# Substitutions in a minibinder directed at adenylate kinase

Target, adenylate kinase from Cyanophyceae: MRLIILGPPGSGKGTQAEKLASQANIPHISTGELLRIAISQGTSLGKQARTFVESGDLVPDSLVIALMRERLGQQDAQQGWILDGFPCNLTQAHALDSLLQIMGQPYGTVIHLDVEADKLTQRMLQRGRQDDQANIIQQRLAVYQQQTAPLIDFYQRRRCLTHIDGSPTAEIVNSAIQKALKVPVAA

Starting minibinder: SLSDEEYERLFFGTADFVIENEIILDRAREYGLKDIAKKKLRIIIKGYKKLERLLKEGPSLRRRPMYKEILEFIREKIREYEELLNQ

Modelled complex:
């Protein structure tokens, strides 16, 4: 299983990615985890990433892709993986697609967790972000949807995007994702 | 002759280089920088042709799962970029 999970902040995508990865005994790969591991291991690419992080600079997409290649080449990733938090835009999606095709590891499904903005706002206020206001959260969610629309279109045109209602409990959402993943993936 | 390890290192090193230039190409096209885009297209096409050559020459690369699909992807990218370059 090679899966990309998309969703706004508060959608539960990280929770679902971790549950699915544990259930399938495959790695859950997030961009933050990728960077942290590479930096701590002191690899050549990890040392480059440390430089950007320590200076407060954004890590270039080409460096993230190279780190991704190293991670996906590891033995624990050969039976599959779940990618969370990347890609976030079309340029990253195009770069990731080139990488995965060259590695012979094409993703089978892209899951987008859909949650209504009001419910996301309620979840984010409840999680103790004490300085967050409902209008600021809703503005952030509107920006997310505007930035994500081209990404969703990209995966929809590739016939690999599945929308899942992320509003129910984590158990119900997990069951819905697993049901969607039992559909055979074309080679 | 090169070892299997050397072929794989060259192949994935070339892949990293090609992808870096694809990222720059996307940005150059977004900003309407036609001269930069044209220069990057030539570099990318040459890079994909190198990937095709390495994939066919390296014994371990020929035995990779999905070898045929990887090869077809590379060939399609060459066709797509050559078409784009001629616009």
């Amino acid at each position: 299983m090679r899966l990309i999970i998309l969703g706004p902040p508060g959608s539960g995508k990280g929770t679902q990615a971790e549950k699915l990865a544990s259930q399938a005994n495959i790695p859950h790969i997030s961009t933050g985890e990728l960077l942290r591991i590479a930096i701590s291991q002191g690899t050549s690419l990890g040392k480059q990433a440390r430089t950007f992080v320590e200076s407060g600079d954004l890590v270039p997409d080409s460096l993230v892709i190279a780190l991704m290649r190293e991670r996906l080449g590891q033995q624990d990733a050969q039976q599959g993986w779940i990618l969370d938090g990347f890609p976030c835009n079309l340029t990253q999606a195009h770069a990731l697609d080139s990488l995965l095709q060259i590695m012979g590891q094409p993703y089978g499904t892209v899951i987008h967790l859909d949650v209504e903005a009001d419910k996301l706002t309620q979840r984010m206020l409840q999680r103790g972000r004490q300085d967050d206001q409902a209008n600021i959260i809703q503005q952030r969610l509107a920006v997310y949807q505007q930035q994500t629309a081209p990404l969703i279109d990209f995966y929809q045109r590739r016939r690999c995007l599945t929308h899942i209602d992320g509003s129910p409990t984590a158990e119900i959402v997990n069951s819905a994702i697993q049901k969607a993943l039992k559909v055979p993936v074309a080679a | 002759s090169l070892s299997d390890e050397e072929y794989e290192r060259l192949f994935f090193g070339t892949a990293d280089f090609v992808i870096e230039n694809e990222i720059i190409l996307d940005r150059a096209r977004e900003y309407g920088l036609k001269d930069i885009a044209k220069k990057k297209l030539r570099i990318i096409i040459k890079g994909y042709k190198k990937l095709e050559r390495l994939l066919k020459e390296g014994p371990s690369l020929r035995r990779r799962p999905m070898y045929k699909e990887i090869l077809e992807f590379i060939r399609e990218k060459i066709r797509e970029y050559e078409e784009l370059l001629n616009q």

All structures and effects described here were predicted by modelling, and none was tested experimentally.

## Mutant 1

R27Y+E30Q was predicted to strengthen binding relative to the starting design and became the incumbent. In the binder's first helix, Arg27 had formed a salt bridge with target Asp61, whereas Tyr27 made no lasting contact. Neither Glu30 nor Gln30 engaged the target. The bridge was evidently dispensable, but the contacts did not explain the gain.

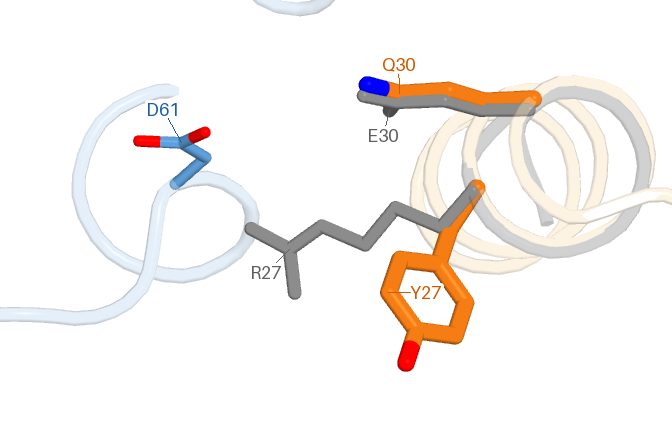
R27Y+E30Q near target Asp61, with old side chains in gray, new ones in orange and target residues in blue. Throughout, dashed lines are the polar contacts of just the one model drawn; the description keeps to bonds found in a majority of the models.

## Mutant 2

F11L+F12Y+I23L+F73E was predicted to destabilize the complex severely and was discarded. No reliable binding mode emerged. In the incumbent, binder Phe11 and Phe73, from the first and fourth helices, both rested against target Ile102. Shrinking one and charging the other may have stripped this hydrophobic side chain of cover, although the other two substitutions could also have contributed.

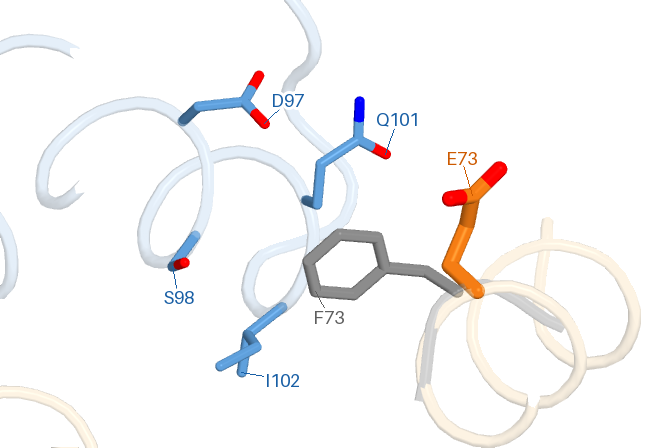
F73E, overlaid on the incumbent's pose, with target Asp97, Ser98, Gln101 and Ile102.

## Mutant 3

F12S+I19V+I23L+I70T was a far poorer predicted binder than the incumbent. Binder Ile19 had reached target Ile65, Ala95, Ser98 and Leu99, but the shorter valine kept only Ala95 and Leu99. Binder Thr70 lost target Gly104, and binder Arg64 lost its hydrogen bond to the target's Met103 backbone. New contacts from binder Tyr48 and Leu51 to target Ile102 apparently could not offset the thinner packing.

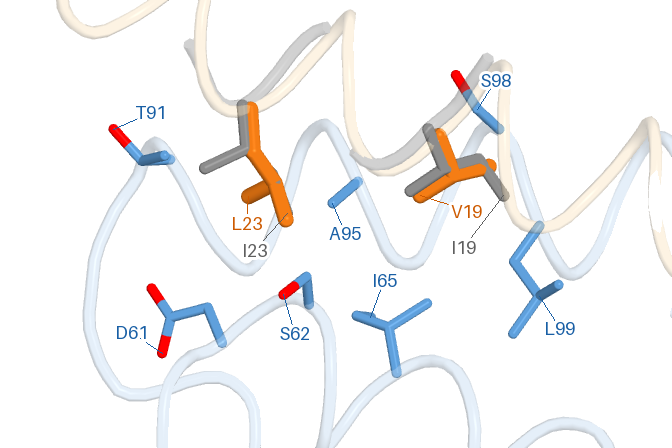
I19V+I23L among target Asp61, Ser62, Ile65, Thr91, Ala95, Ser98 and Leu99.

## Mutant 4

F11V+A15K+D16E+F73G was computed to be highly unfavorable and was set aside. Its placement on the target was uncertain. Binder Phe11, Ala15 and Phe73 had all contacted target Ile102, so removing two rings and introducing a long, charged lysine plausibly disrupted that cluster. Whether binder Glu16 could preserve the aspartate's salt bridge to target Arg69 remained unknown.

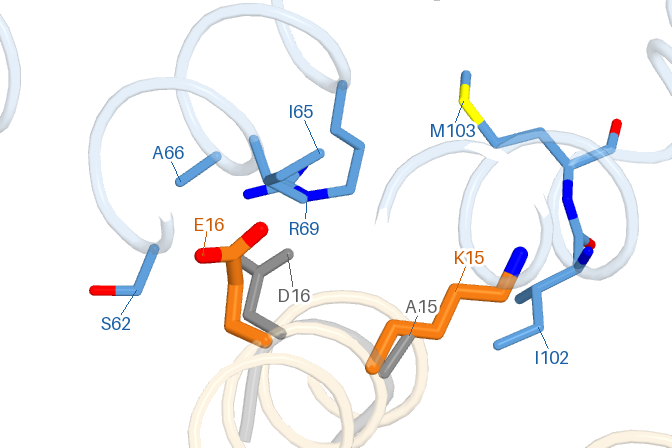
D16E+A15K, overlaid on the incumbent's pose, near target Ile65, Ala66, Arg69 and Ile102.

## Mutant 5

F12D+I19L+F73Y was predicted to diminish binding sharply, leaving the incumbent in place. Binder Asp12 gained a salt bridge to target Arg69, Tyr73 a hydrogen bond to target Ser98, and Gln30 another to target Thr91. Binder Leu19 kept the isoleucine's partners. However, binder Ala15 and Arg64 lost target Ile102 and Met103, respectively. The added polar bonds may have been poor compensation for the Phe12 ring or the branched shape of Ile19.

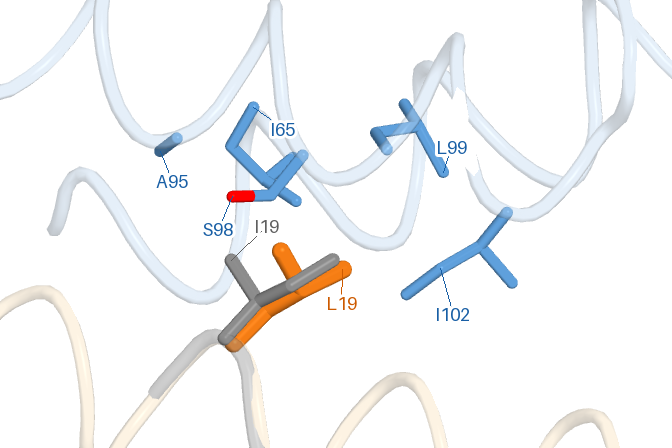
I19L with target Ile65, Ala95, Ser98, Leu99 and Ile102.

## Mutant 6

I19L+I23L+L51R was predicted to weaken binding greatly and was not retained. The mutant could not be docked with confidence. Binder Ile19 and Ile23, one helical turn apart, had shared target Ala95, and leucine branches farther from the backbone, which may have spoiled their fit. Alternatively, arginine may have been unsuitable at binder position 51, in the second helix, where leucine had grazed target Ile102.

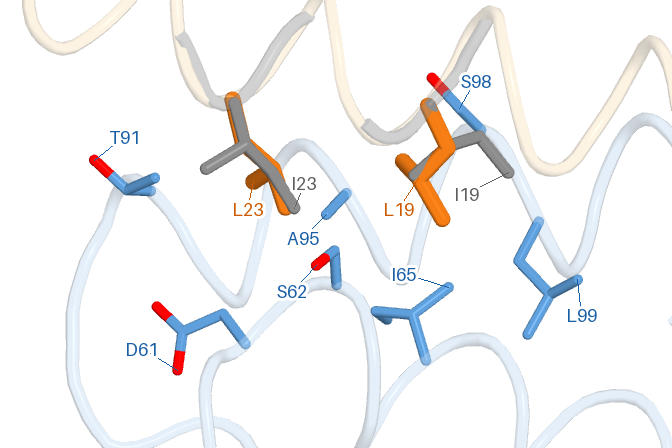
I19L+I23L, overlaid on the incumbent's pose, near target Ile65, Thr91, Ala95 and Leu99.

## Mutant 7

E20L+Y48L+M66L was a poorer predicted binder, and the incumbent stood. Binder Leu20 still met target Ser62, and Leu66, in a binder loop, still met target Gly104 and Pro106. Binder Leu48 lacked the tyrosine's glancing contacts with target Ser98 and Ile102, but this small difference offered only a tentative explanation.

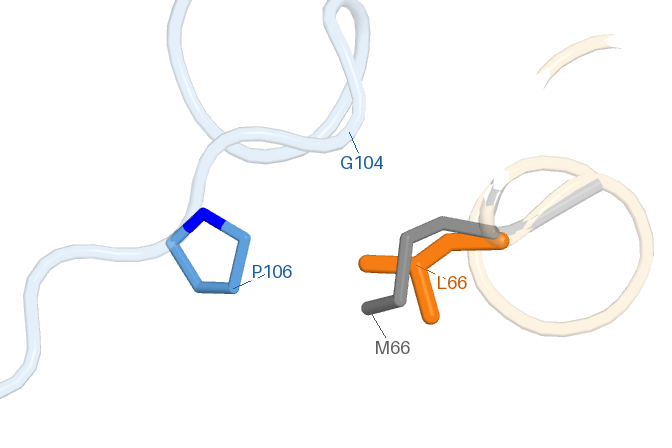
M66L beside target Gly104 and Pro106.

## Mutant 8

E20A+E22I+F73Y+E82Q was predicted to stabilize the complex and became the new incumbent. Binder Ala20 only brushed target Ser62, Ile22 gave up the glutamate's hydrogen bond to target Ser98, and Tyr73 lay against target Gln101 alone. Binder Gln82 stayed clear of the interface, while Asp16 gained contact with target Ala66. The contacts did not readily account for the improvement. Removing three negative charges may have helped near target Asp61 and Asp97.

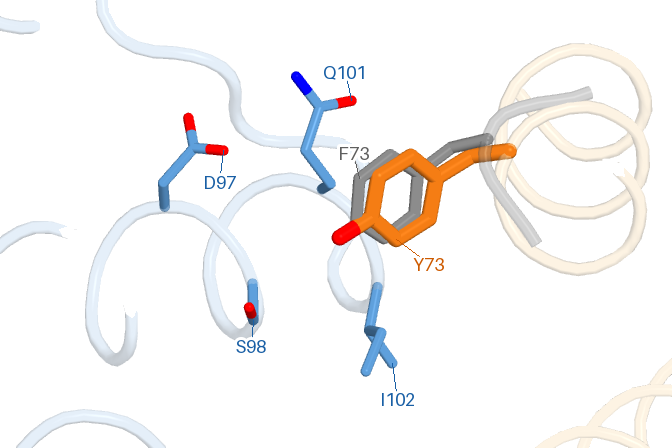
F73Y with target Asp97, Ser98, Gln101 and Ile102.

## Mutant 9

D16M+A20E+D26L+R64L was computed to be strongly unfavorable and was rejected. Binder Met16 added contact with target Ile65 but forfeited the salt bridge to target Arg69. Binder Leu64 could not donate arginine's side-chain hydrogen bond to the target's Met103 backbone. Binder Leu26 traded a hydrogen bond to target His94 for packing, and Glu20 hardly reached the target. The two lost anchors at positions 16 and 64 were plausible causes.

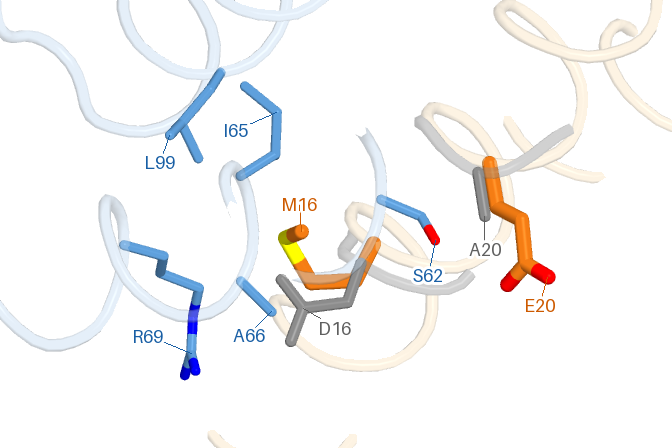
D16M+A20E near target Ser62, Ile65, Ala66, Arg69 and Leu99.

## Mutant 10

D26M+Y31K+M66R was predicted to boost binding and replaced the incumbent. Binder Asp26 had hydrogen-bonded to target His94, whereas Met26 lay across both Thr91 and His94. Binder Arg66 preserved the contacts with target Gly104 and Pro106, and position 31 remained out of contact. Nonpolar packing at position 26 may have helped, although similar contacts from leucine had not rescued mutant 9.

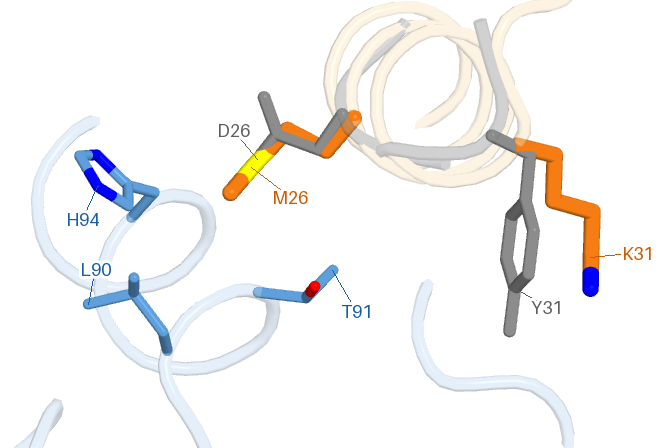
D26M+Y31K with target Leu90, Thr91 and His94.

## Mutant 11

I19T+I23L+R64K was predicted to diminish binding substantially and was dropped. The smaller, polar binder Thr19 lost target Ser98 and Leu99, probably leaving a hydrophobic site underfilled. Binder Lys64 kept the positive charge but not the bond to the target's Met103 backbone. Binder Leu23 additionally reached target Ile65, and Tyr48, Leu51 and Tyr73 also gained contacts, evidently without making up the loss.

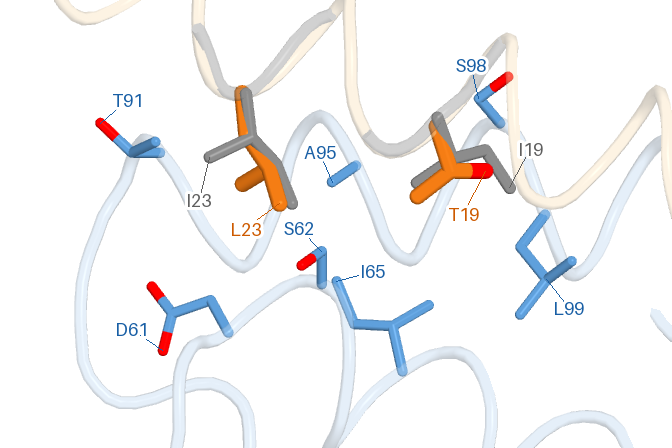
I23L+I19T among target Asp61, Ser62, Ile65, Thr91, Ala95, Ser98 and Leu99.

## Mutant 12

F12D+D16E+I23K+M26D was a much poorer predicted binder than the incumbent, which was kept. No dependable complex was obtained. Binder Phe12, Ile23 and Met26 had supplied nonpolar surface along the first helix, and all three became charged. Burying those charges would probably have been costly, even with target Arg69 and Asp61 nearby as possible partners.

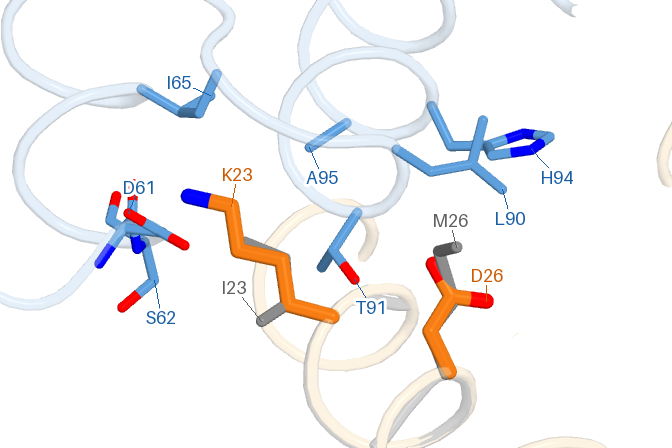
I23K+M26D, overlaid on the incumbent's pose, near target Asp61, Thr91, His94 and Ala95.

## Mutant 13

A15S+L51Y was predicted to destabilize the complex markedly and was not carried forward. Its binding orientation was poorly defined. Binder Ala15 had sat against target Ile102, with Leu51 at the fringe of the same residue. A hydroxyl at position 15 or a bulky ring at position 51 could have disturbed this nonpolar site, and the two effects could not be separated.

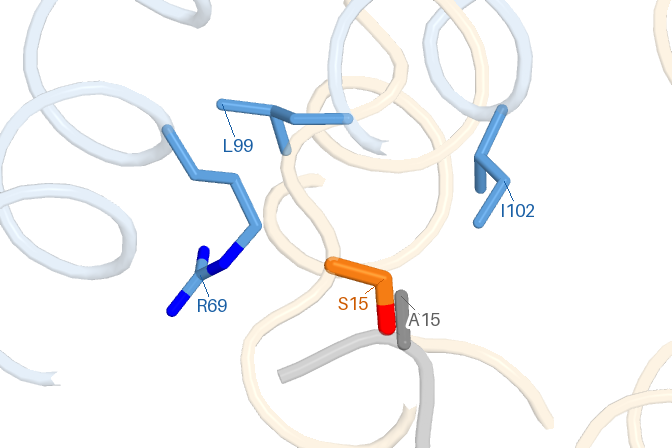
A15S, overlaid on the incumbent's pose, with target Arg69, Leu99 and Ile102.

## Mutant 14

F11M+I22S+Y73T was predicted to weaken binding considerably, so the incumbent remained. Binder Met11 only skimmed target Ile102. In the incumbent, binder Tyr73 now reached both target Gln101 and Ile102, but threonine kept only Gln101. Binder Ser22 made no persistent contact. Although binder Leu51 gained packing against target Ile102, the result again suggested that this residue needed aromatic cover.

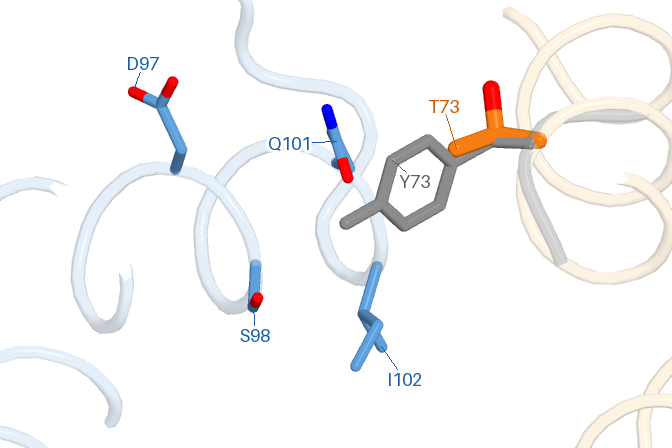
Y73T with target Asp97, Ser98, Gln101 and Ile102.

## Mutant 15

I23F+Y73F was computed to be unfavorable and did not displace the incumbent. Binder Phe23 added target Ile65, and Phe73 added target Ser98. However, binder Ile19 lost target Ala95 and Ser98, and binder Met26 lost target His94. The bulky ring at position 23 may have pushed its helical neighbors away from the target.

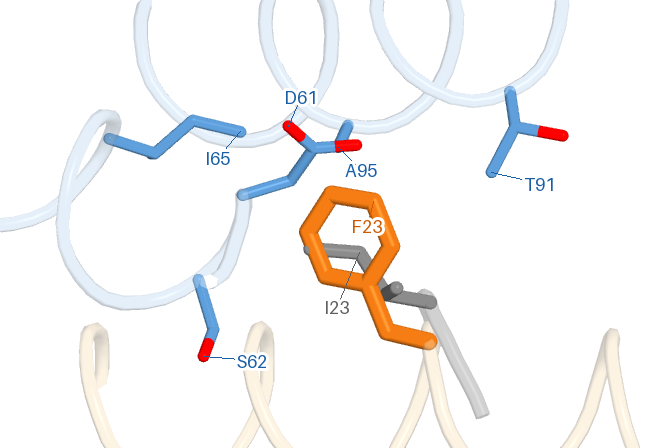
I23F among target Asp61, Ser62, Ile65, Thr91 and Ala95.

## Final design and predicted preferences

Mutant 10 was the best design overall, combining R27Y+E30Q, E20A+E22I+F73Y+E82Q and D26M+Y31K+M66R. It was a far better predicted binder than the starting design, with a confidently modelled interface in which binder Tyr27 also rested on target Thr91.

Final minibinder: SLSDEEYERLFFGTADFVIANIIILMYARQKGLKDIAKKKLRIIIKGYKKLERLLKEGPSLRRRPRYKEILEYIREKIREYQELLNQ

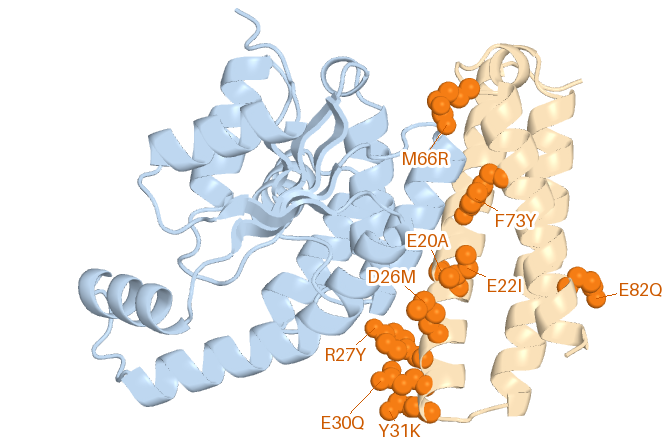
The final complex, with the target in pale blue, the binder in pale orange and side chains that differ from the start as orange spheres.

Because substitutions always came in groups, the preferences at individual positions were inferred. The predictions favored a closely fitted nonpolar face on the binder's first helix: Ile19 against target Ile65, Ala95, Ser98 and Leu99, Ile23 against target Asp61, Ser62, Thr91 and Ala95, and Met26 across target Thr91 and His94. Around target Ile102, they favored binder Phe11, a small Ala15, Ile70 and an aromatic ring at position 73.

At the edges, the preferred arrangement placed binder Phe12 and a salt-bridging Asp16 on target Arg69, with binder Arg64 bonded to the target's Met103 backbone. Binder Arg66 covered target Gly104 and Pro106, and shedding acidic residues at binder positions 20, 22, 26, 30 and 82 accompanied the gains.

The predictions argued against replacing either central isoleucine, even with leucine, against removing the rings at binder positions 11, 12 and 73, and against putting polar or charged groups at positions 15, 19 and 23. Extra contacts elsewhere did not rescue any mutant that disturbed this core.